The target was a PBS lyase HEAT-like repeat protein from Methanomicrobiales: MSLEWQGQEYSVLPRGGVYDLISAAQSGADSETRQRAVAALGKSGDPRAVRPVADLLYDADPEIRLASAIALGLLRSGRPVDDLVARLRDRTEHAAIREQAAVALTAIRSTGAVCGLREFAADGNEDDALRTRTENLLKGIGAKEMSSGP

The starting design was a 74-residue minibinder: SRRRRSMRMNARLYKVALRILEPENPENLEREDRLAEEASRAIDSGDFAGARRALDGLSPLVIPASGRAQRRYQ

Co-folded model of the target and the binder:
């Protein structure tokens, strides 16, 4: 399973080097090229990608903002938690992107990520559908940790 | 209308998410394309209930399953 992914990783991810992928994500000729670079950075697991990808959460292209949220969930670093919470709470942002910010926070699972999700879900001024999806994500985390307490 | 533009944008975004999270399953790609076309036709004809139904099909495959998809990319 991870060996197949690692085998595909050898053919796709290590070849460009992380800095070549970062450059392609920031400056690629079209949206599709940039999306592929962002996805590759997420799949690489390389922590040097975290800050460049987090900056792309604010890109002008919504497809890049979406890809960036997904990639941060794959990287699982706690560093961009505040950025992801800002995306989740931005009422001008597209629903799909806000939803992926919540999913990324779920994948990160740091104390800050869980607190941000809980605060959002408890906020009665936020969109009901998104609050419900956030509650469902939190339930998934709670069920997984049931044997450990609290 | 603004609703139509928003729904079209979210349909595009869901397709991008599926491509990133589940790129190796051609059956999902075909299903994704069918649902995206269905949503587009429904939006164009003003069938917003049908458009929502098609978009929900894309959304549950991606957004509620992101934890499942994340497990695939360990």
């Amino acid at each position: 399973m991870s060996l197949e992914w690692q085998g595909q990783e050898y053919s796709v991810l290590p070849r460009g080097g992380v800095y070549d992928l970062i450059s392609a994500a920031q400056s690629g000729a079209d949206s599709e090229t940039r999306q592929r670079a962002v996805a590759a950075l997420g799949k690489s697991g390389d922590p040097r990608a975290v800050r460049p990808v987090a900056d792309l959460l604010y890109d002008a292209d919504p497809e890049i903002r979406l890809a960036s949220a997904i990639a941060l969930g794959l990287l699982r670093s706690g560093r961009p938690v505040d950025d992801l919470v800002a995306r989740l709470r931005d009422r001008t942002e597209h629903a799909a992107i806000r939803e992926q910010a919540a999913v990324a926070l779920t994948a990160i699972r740091s104390t800050g990520a869980v607190c941000g999700l809980r605060e959002f879900a408890a906020d009665g001024n936020e969109d009901d559908a998104l609050r419900t999806r956030t509650e469902n994500l939190l339930k998934g985390i709670g069920a997984k940790e049931m044997s450990s307490g609290p | 209308s603004r609703r139509r533009r928003s729904m079209r944008m979210n349909a595009r975004l869901y397709k991008v998410a599926l491509r990133i999270l589940e790129p190796e399953n051609p059956e999902n790609l075909e299903r994704e394309d069918r649902l995206a076309e269905e949503a587009s036709r429904a939006i164009d004809s003003g069938d917003f209930a049908g458009a929502r139904r098609a978009l929900d099909g894309l959304s549950p495959l991606v957004i509620p399953a992101s934890g499942r998809a994340q497990r695939r990319y360990q």

The site lay mostly on target helices. From the binder's first helix, Met9, Leu13 and Val16 rested on a target patch that included Pro62, Glu63, Leu66 and His94, while Ile20 and Leu21 met target Ile70. Binder Ser59, on the third helix, hydrogen-bonded to target Arg133. All structures and binding outcomes here were computed, and none came from an assay. Each variant carried one replacement and was compared with the template, the best design up to that point.

## Variant I63V

Binder Ile63, on the third helix, only grazed target Gln100, Val103 and Arg133. With I63V, predicted binding strength seemed higher than for the starting design, and this variant became the template.

The binder shifted, and Val63 packed against target Glu99, Val103 and Arg133. Valine keeps isoleucine's branched, nonpolar character with one carbon fewer, which may have let the helix settle more snugly.

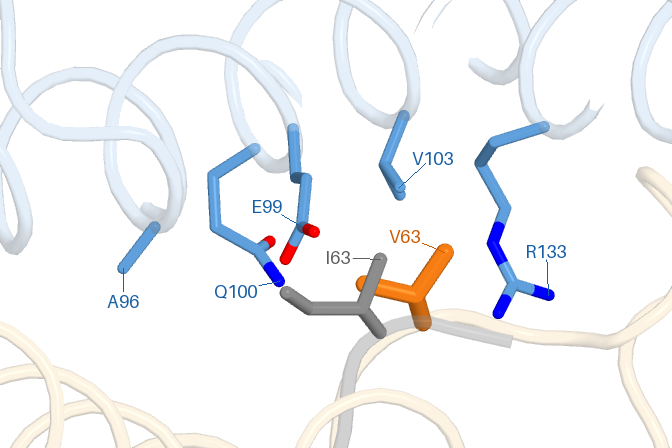
I63V with target Ala96, Glu99, Gln100, Val103 and Arg133; close-ups show the old side chain in gray, the new one in orange and target residues in blue. Dashes in these pictures mark polar contacts in a single prediction; the text follows the consensus of the predictions, so the two can differ.

## Variant V16R

Binder Val16, on the first helix, packed against target Gln35, Glu63 and Leu66. When V16R was assessed against the template, its predicted binding was judged far worse.

Arg16 formed salt bridges to target Glu32 and Glu63 and a hydrogen bond to Gln35. However, the binder moved, and its Val62 lost a backbone hydrogen bond to target Gln100 while Val63 left target Glu99 and Val103. Accommodating the long, charged side chain probably cost more elsewhere than it earned locally.

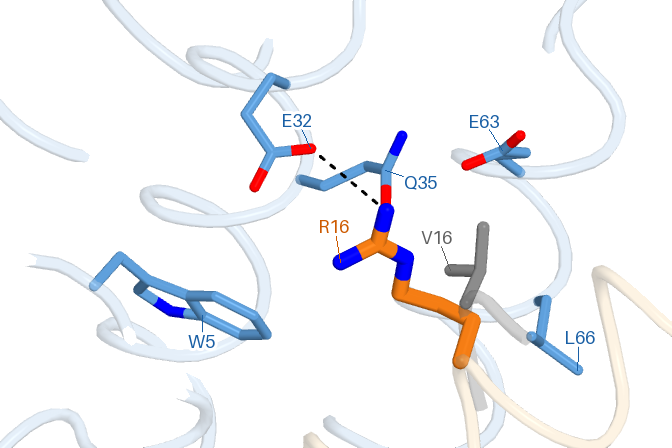
V16R with target Trp5, Glu32, Gln35, Glu63 and Leu66.

## Variant L13M

Binder Leu13 sat amid target Pro62, Glu63, Leu66, His94, Ala96 and Ile97. The predicted effect of L13M was to weaken binding greatly.

Met13 kept most of those neighbors but not His94. As the binder shifted, its Met9 left target Pro62, and its Asn10 lost hydrogen bonds to the backbone of target Ala95 and Ala96. Methionine is also hydrophobic, so the pocket appeared to need leucine's particular shape.

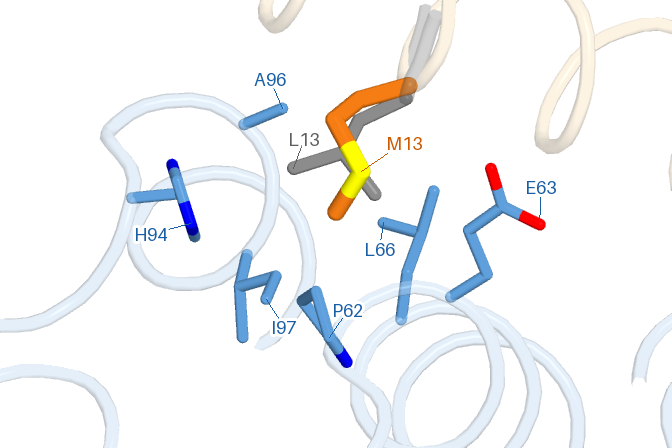
L13M with target Pro62, Glu63, Leu66, His94, Ala96 and Ile97.

## Variant M9L

Binder Met9, a turn before Leu13, lay against target Pro62 and His94. Compared with the template, M9L came out far worse in predicted binding.

The variant could not be placed reliably on the target, so its contacts were unknown. One possibility was that leucine's branched side chain fitted poorly where a slender, flexible one had lain.

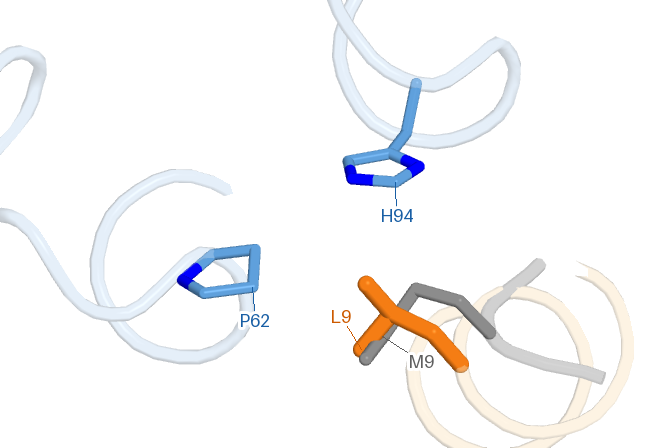
M9L with target Pro62 and His94.

## Variant R19L

Binder Arg19 had hydrogen-bonded to target Gln35 in the starting design, but had no consistent partner in the template. The binder bearing R19L was predicted to engage the target much less tightly than the template did.

Leu19 found no partner either. The binder moved, bringing its Arg52 near the like-charged target Arg133 and separating its Ser59 and Val63 from target Glu99. Those changes could account for the loss, although the contacts did not reveal why this replacement caused them.

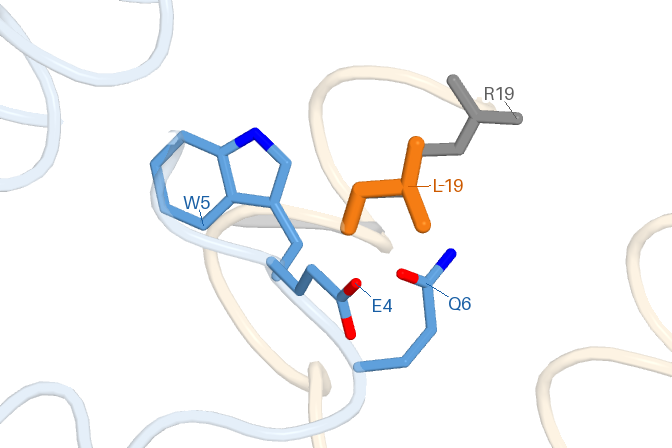
R19L with target Glu4, Trp5 and Gln6.

## Variant L29M

Binder Leu29, on the second helix, made no lasting contact with the target. Introducing L29M sharply lowered the predicted affinity.

Met29 also stayed clear of the target, yet the binder was repositioned. Its Asp56 gained a salt bridge to target Arg133, while Val62 lost its hydrogen bond to target Gln100 and Val63 came away from target Glu99 and Val103. The effect was presumably indirect, perhaps through the packing of the binder's own helices.

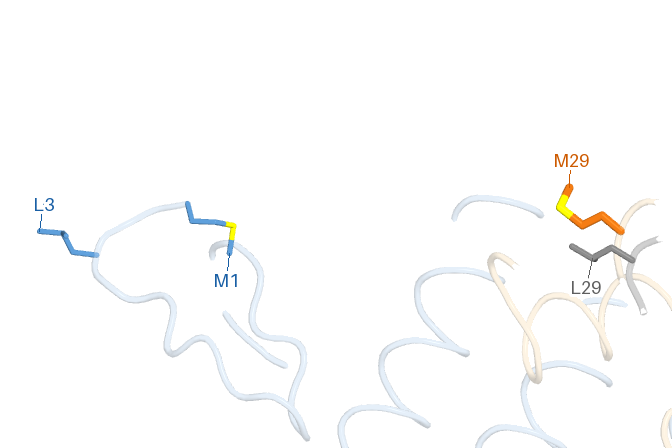
L29M with target Met1 and Leu3.

## Variant A65G

Binder Ala65, on the third helix, brushed target Asn136 and Leu137. Predicted binding strength for A65G seemed far lower than for the template.

Gly65 made no steady contact. In the altered pose, binder Val63 left target Glu99, and binder Gly67 lost a backbone hydrogen bond to target Arg109. Alanine favors a helix whereas glycine loosens one, so the replacement may have unsettled this stretch of the interface.

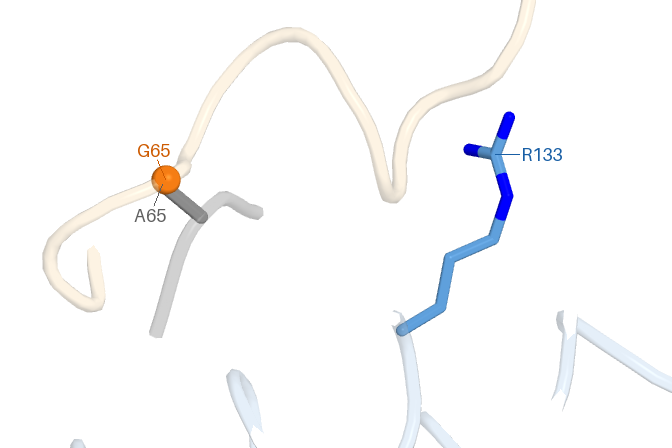
A65G with target Arg133.

## Variant L13F

L13F put an aromatic ring in place of binder Leu13, which was enclosed by target Pro62, Glu63, Leu66, His94, Ala96 and Ile97. Weighed against the template, the variant was judged far worse in computed binding.

No trustworthy arrangement of the complex emerged. The large, rigid ring was probably too much for a pocket that had already responded badly to methionine.

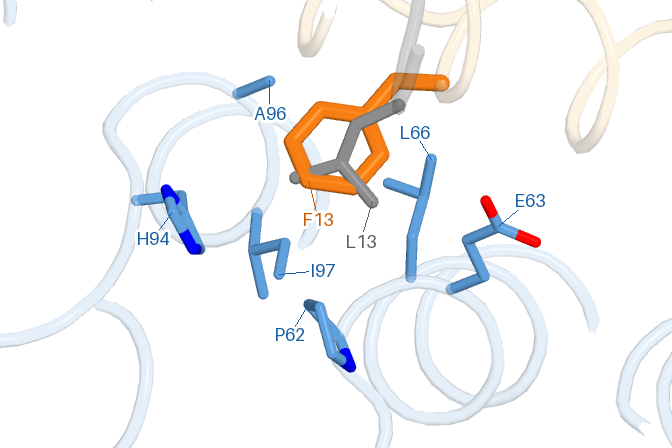
L13F with target Pro62, Glu63, Leu66, His94, Ala96 and Ile97.

## Variant P60D

Binder Pro60, on the third helix, made only glancing contact with target Arg133. What P60D did to predicted binding was strengthen it greatly, and the variant became the template, carrying I63V with it.

Asp60 formed a salt bridge with target Arg133, although binder Val63 stopped packing against that residue. The charge pair was the likely source of the gain. Unlike the salt bridges of V16R, it formed without displacing the binder.

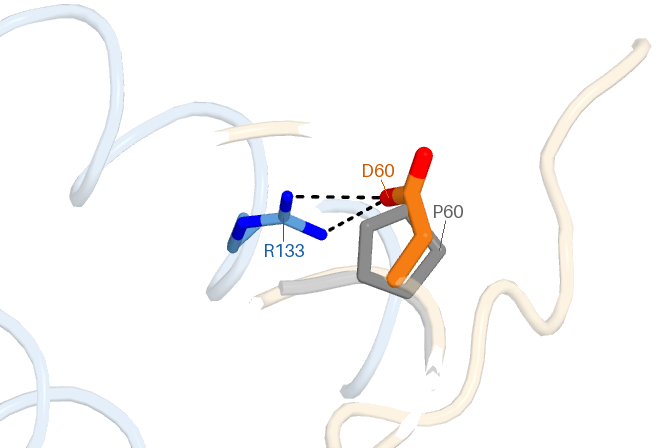
P60D with target Arg133.

## Variant S66N

Binder Ser66, further along the third helix, hydrogen-bonded to the backbone of target Asn136. The comparison of S66N with the template returned roughly equivalent predicted binding, and the replacement was not kept.

Asn66 packed against target Gly140 instead. Elsewhere, binder Arg12, Val63 and Gln70 gained packing on target Glu63, Arg133 and Ala107, respectively. These contacts may simply have offset the lost hydrogen bond.

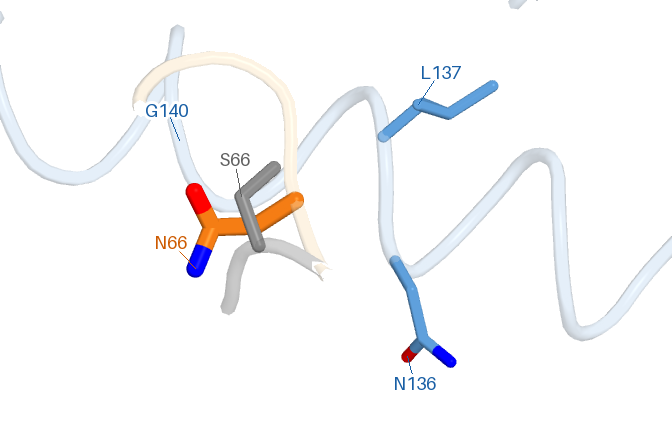
S66N with target Asn136, Leu137 and Gly140.

## Variant S59T

Binder Ser59 hydrogen-bonded to both target Glu99 and Arg133. The binder bearing S59T was expected to engage the target about as tightly as the template did, so serine stayed.

Thr59 retained a hydroxyl and the bond to Glu99, but merely packed against Arg133. The binder shifted, and its Ser66 bonded to target Gln100 in place of Val62. Binder Gln70 reached target Ala107, while binder Pro64 left target Val103 and Leu137. Gains and losses apparently balanced.

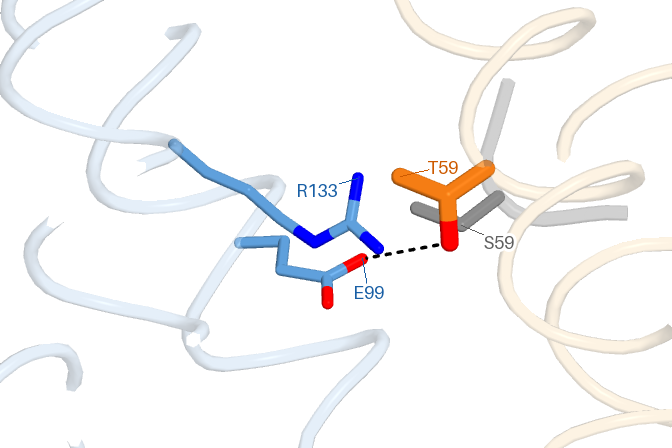
S59T with target Glu99 and Arg133.

## Variant Q70N

Binder Gln70, late in the third helix, had no regular target partner in the template. Introducing Q70N left the predicted affinity about the same, and the template was retained.

Asn70 had no partner either, although binder Arg12 gained packing on target Glu63 and binder Tyr73 on target Val103. Shortening an unengaged amide side chain seemed to matter little.

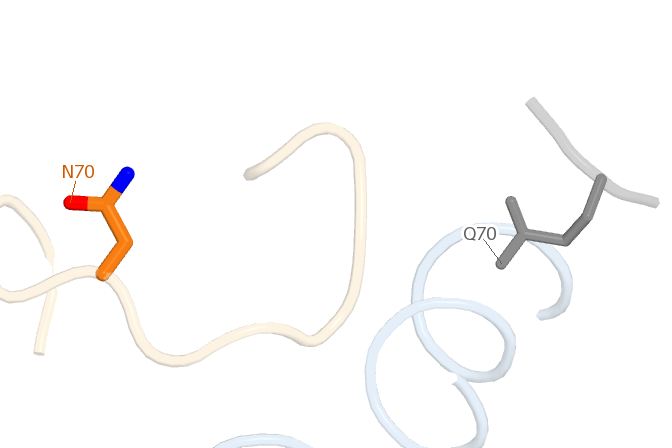
Q70N, with the old binder laid onto the new pose and no target residue near enough to draw.

## Variant M9Q

M9Q placed a polar amide at binder position 9, where methionine packed against target Pro62 and His94. Predicted binding strength seemed about level with the template, and the replacement was not carried forward.

Gln9 kept the contact with His94 but not Pro62. Glutamine is unbranched near its base and similar to methionine in reach. Together with M9L, tested on an earlier template, this suggested that shape counted for more here than hydrophobicity.

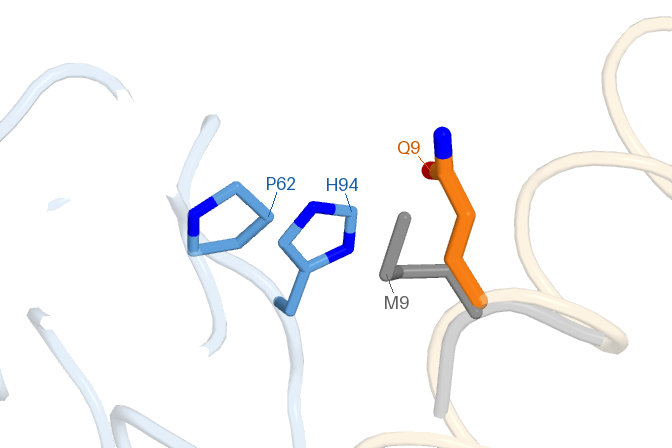
M9Q with target Pro62 and His94.

## Variant L13E

L13E introduced a negative charge where binder Leu13 nestled among target Pro62, Glu63, Leu66, His94, Ala96 and Ile97. Set against the template, its predicted binding was judged far worse.

Modelling gave no dependable pose. Burying a carboxylate among largely nonpolar residues, beside target Glu63, would probably be costly. Flexible, aromatic and charged replacements had now all fared badly here, pointing to a need for both leucine's shape and its nonpolar character.

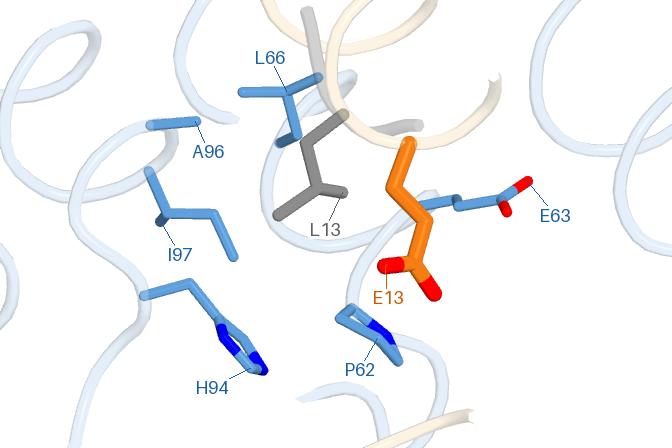
L13E, laid onto the earlier design's pose, with target Pro62, Glu63, Leu66, His94, Ala96 and Ile97.

## Variant N28G

Binder Asn28, on the second helix, had no stable contact with the target. The predicted effect of N28G was to strengthen binding, and it joined I63V and P60D in the template.

Gly28 had no such contact either. Binder Arg12 gained packing on target Glu63, binder Gln70 on target Ala107, and binder Ser66 hydrogen-bonded to target Gln100 in place of Val62. Binder Tyr14 and Val16 lost packing on target Glu99 and Gln35, respectively. Similar exchanges had accompanied neutral variants, so the contacts did not explain the gain.

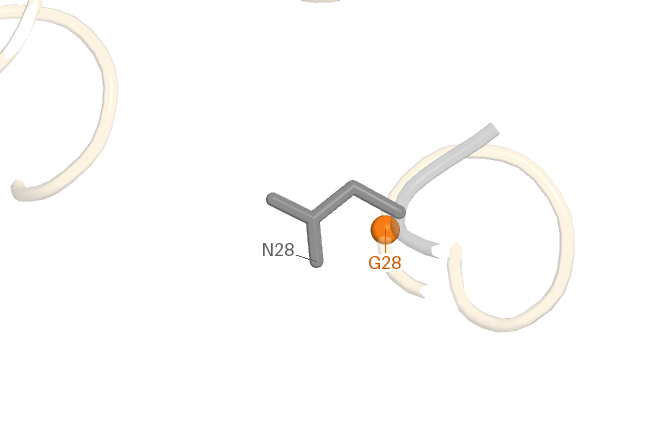
N28G, with no target residue near enough to draw.

## Variant V16Q

In this template, binder Val16 packed against target Glu63 and Leu66. Comparison of V16Q with the template gave about equivalent predicted binding, so valine remained.

Gln16 kept both contacts and added hydrogen bonds to target Gln35 and the backbone of target Glu63, while binder Arg12 lost its packing on Glu63. The new bonds may only have repaid that loss and the cost of shedding water. The position thus accepted a neutral amide, although the longer, charged arginine had fared badly on an earlier template.

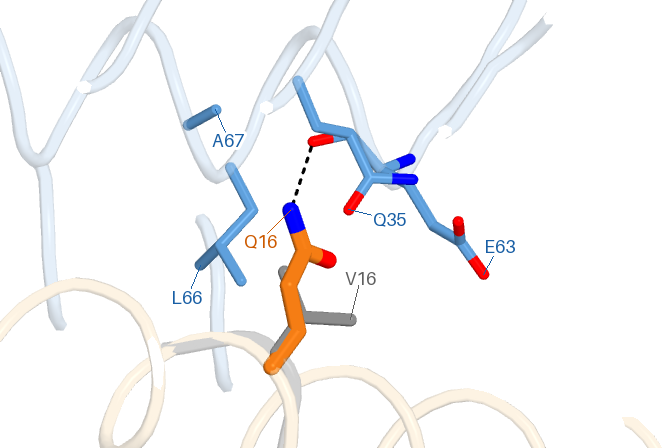
V16Q with target Gln35, Glu63, Leu66 and Ala67.

## The final design

The best design combined N28G, P60D and I63V: SRRRRSMRMNARLYKVALRILEPENPEGLEREDRLAEEASRAIDSGDFAGARRALDGLSDLVVPASGRAQRRYQ

Its predicted binding was far better than that of the starting design, and its interface was modelled with confidence.

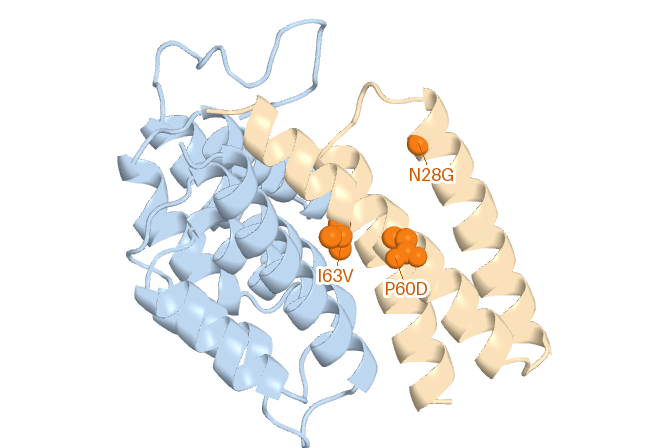
The final complex, with the target in pale blue, the binder in pale orange and side chains that differ from the start as orange spheres.

## What the predictions favored

On the binder's first helix, the predictions favored leucine at position 13, in the pocket around target Leu66 and Ile97. Position 9 accepted methionine or glutamine, and position 16 valine or glutamine. Other binder contacts were present but never tested by replacement: Asn10 bonded to the backbone of target Ala95 and Ala96, Arg12 paired with target Glu63, Tyr14 bonded to target Glu99, and Ile20 and Leu21 covered target Ile70.

On the third helix, they favored aspartate at position 60 opposite target Arg133, and the compact valine at 63 against target Glu99 and Val103. Position 59 accepted either serine or threonine, with a hydroxyl bonded to target Glu99. Positions 66 and 70 tolerated asparagine without benefit.

The predictions argued against methionine, phenylalanine or glutamate at binder position 13, leucine at 9, arginine at 16 and glycine at 65. Residues without steady target contacts also mattered, since glycine was preferred at 28 and Arg19 and Leu29 were better left in place. Even a new salt bridge was favored only when the binder stayed seated.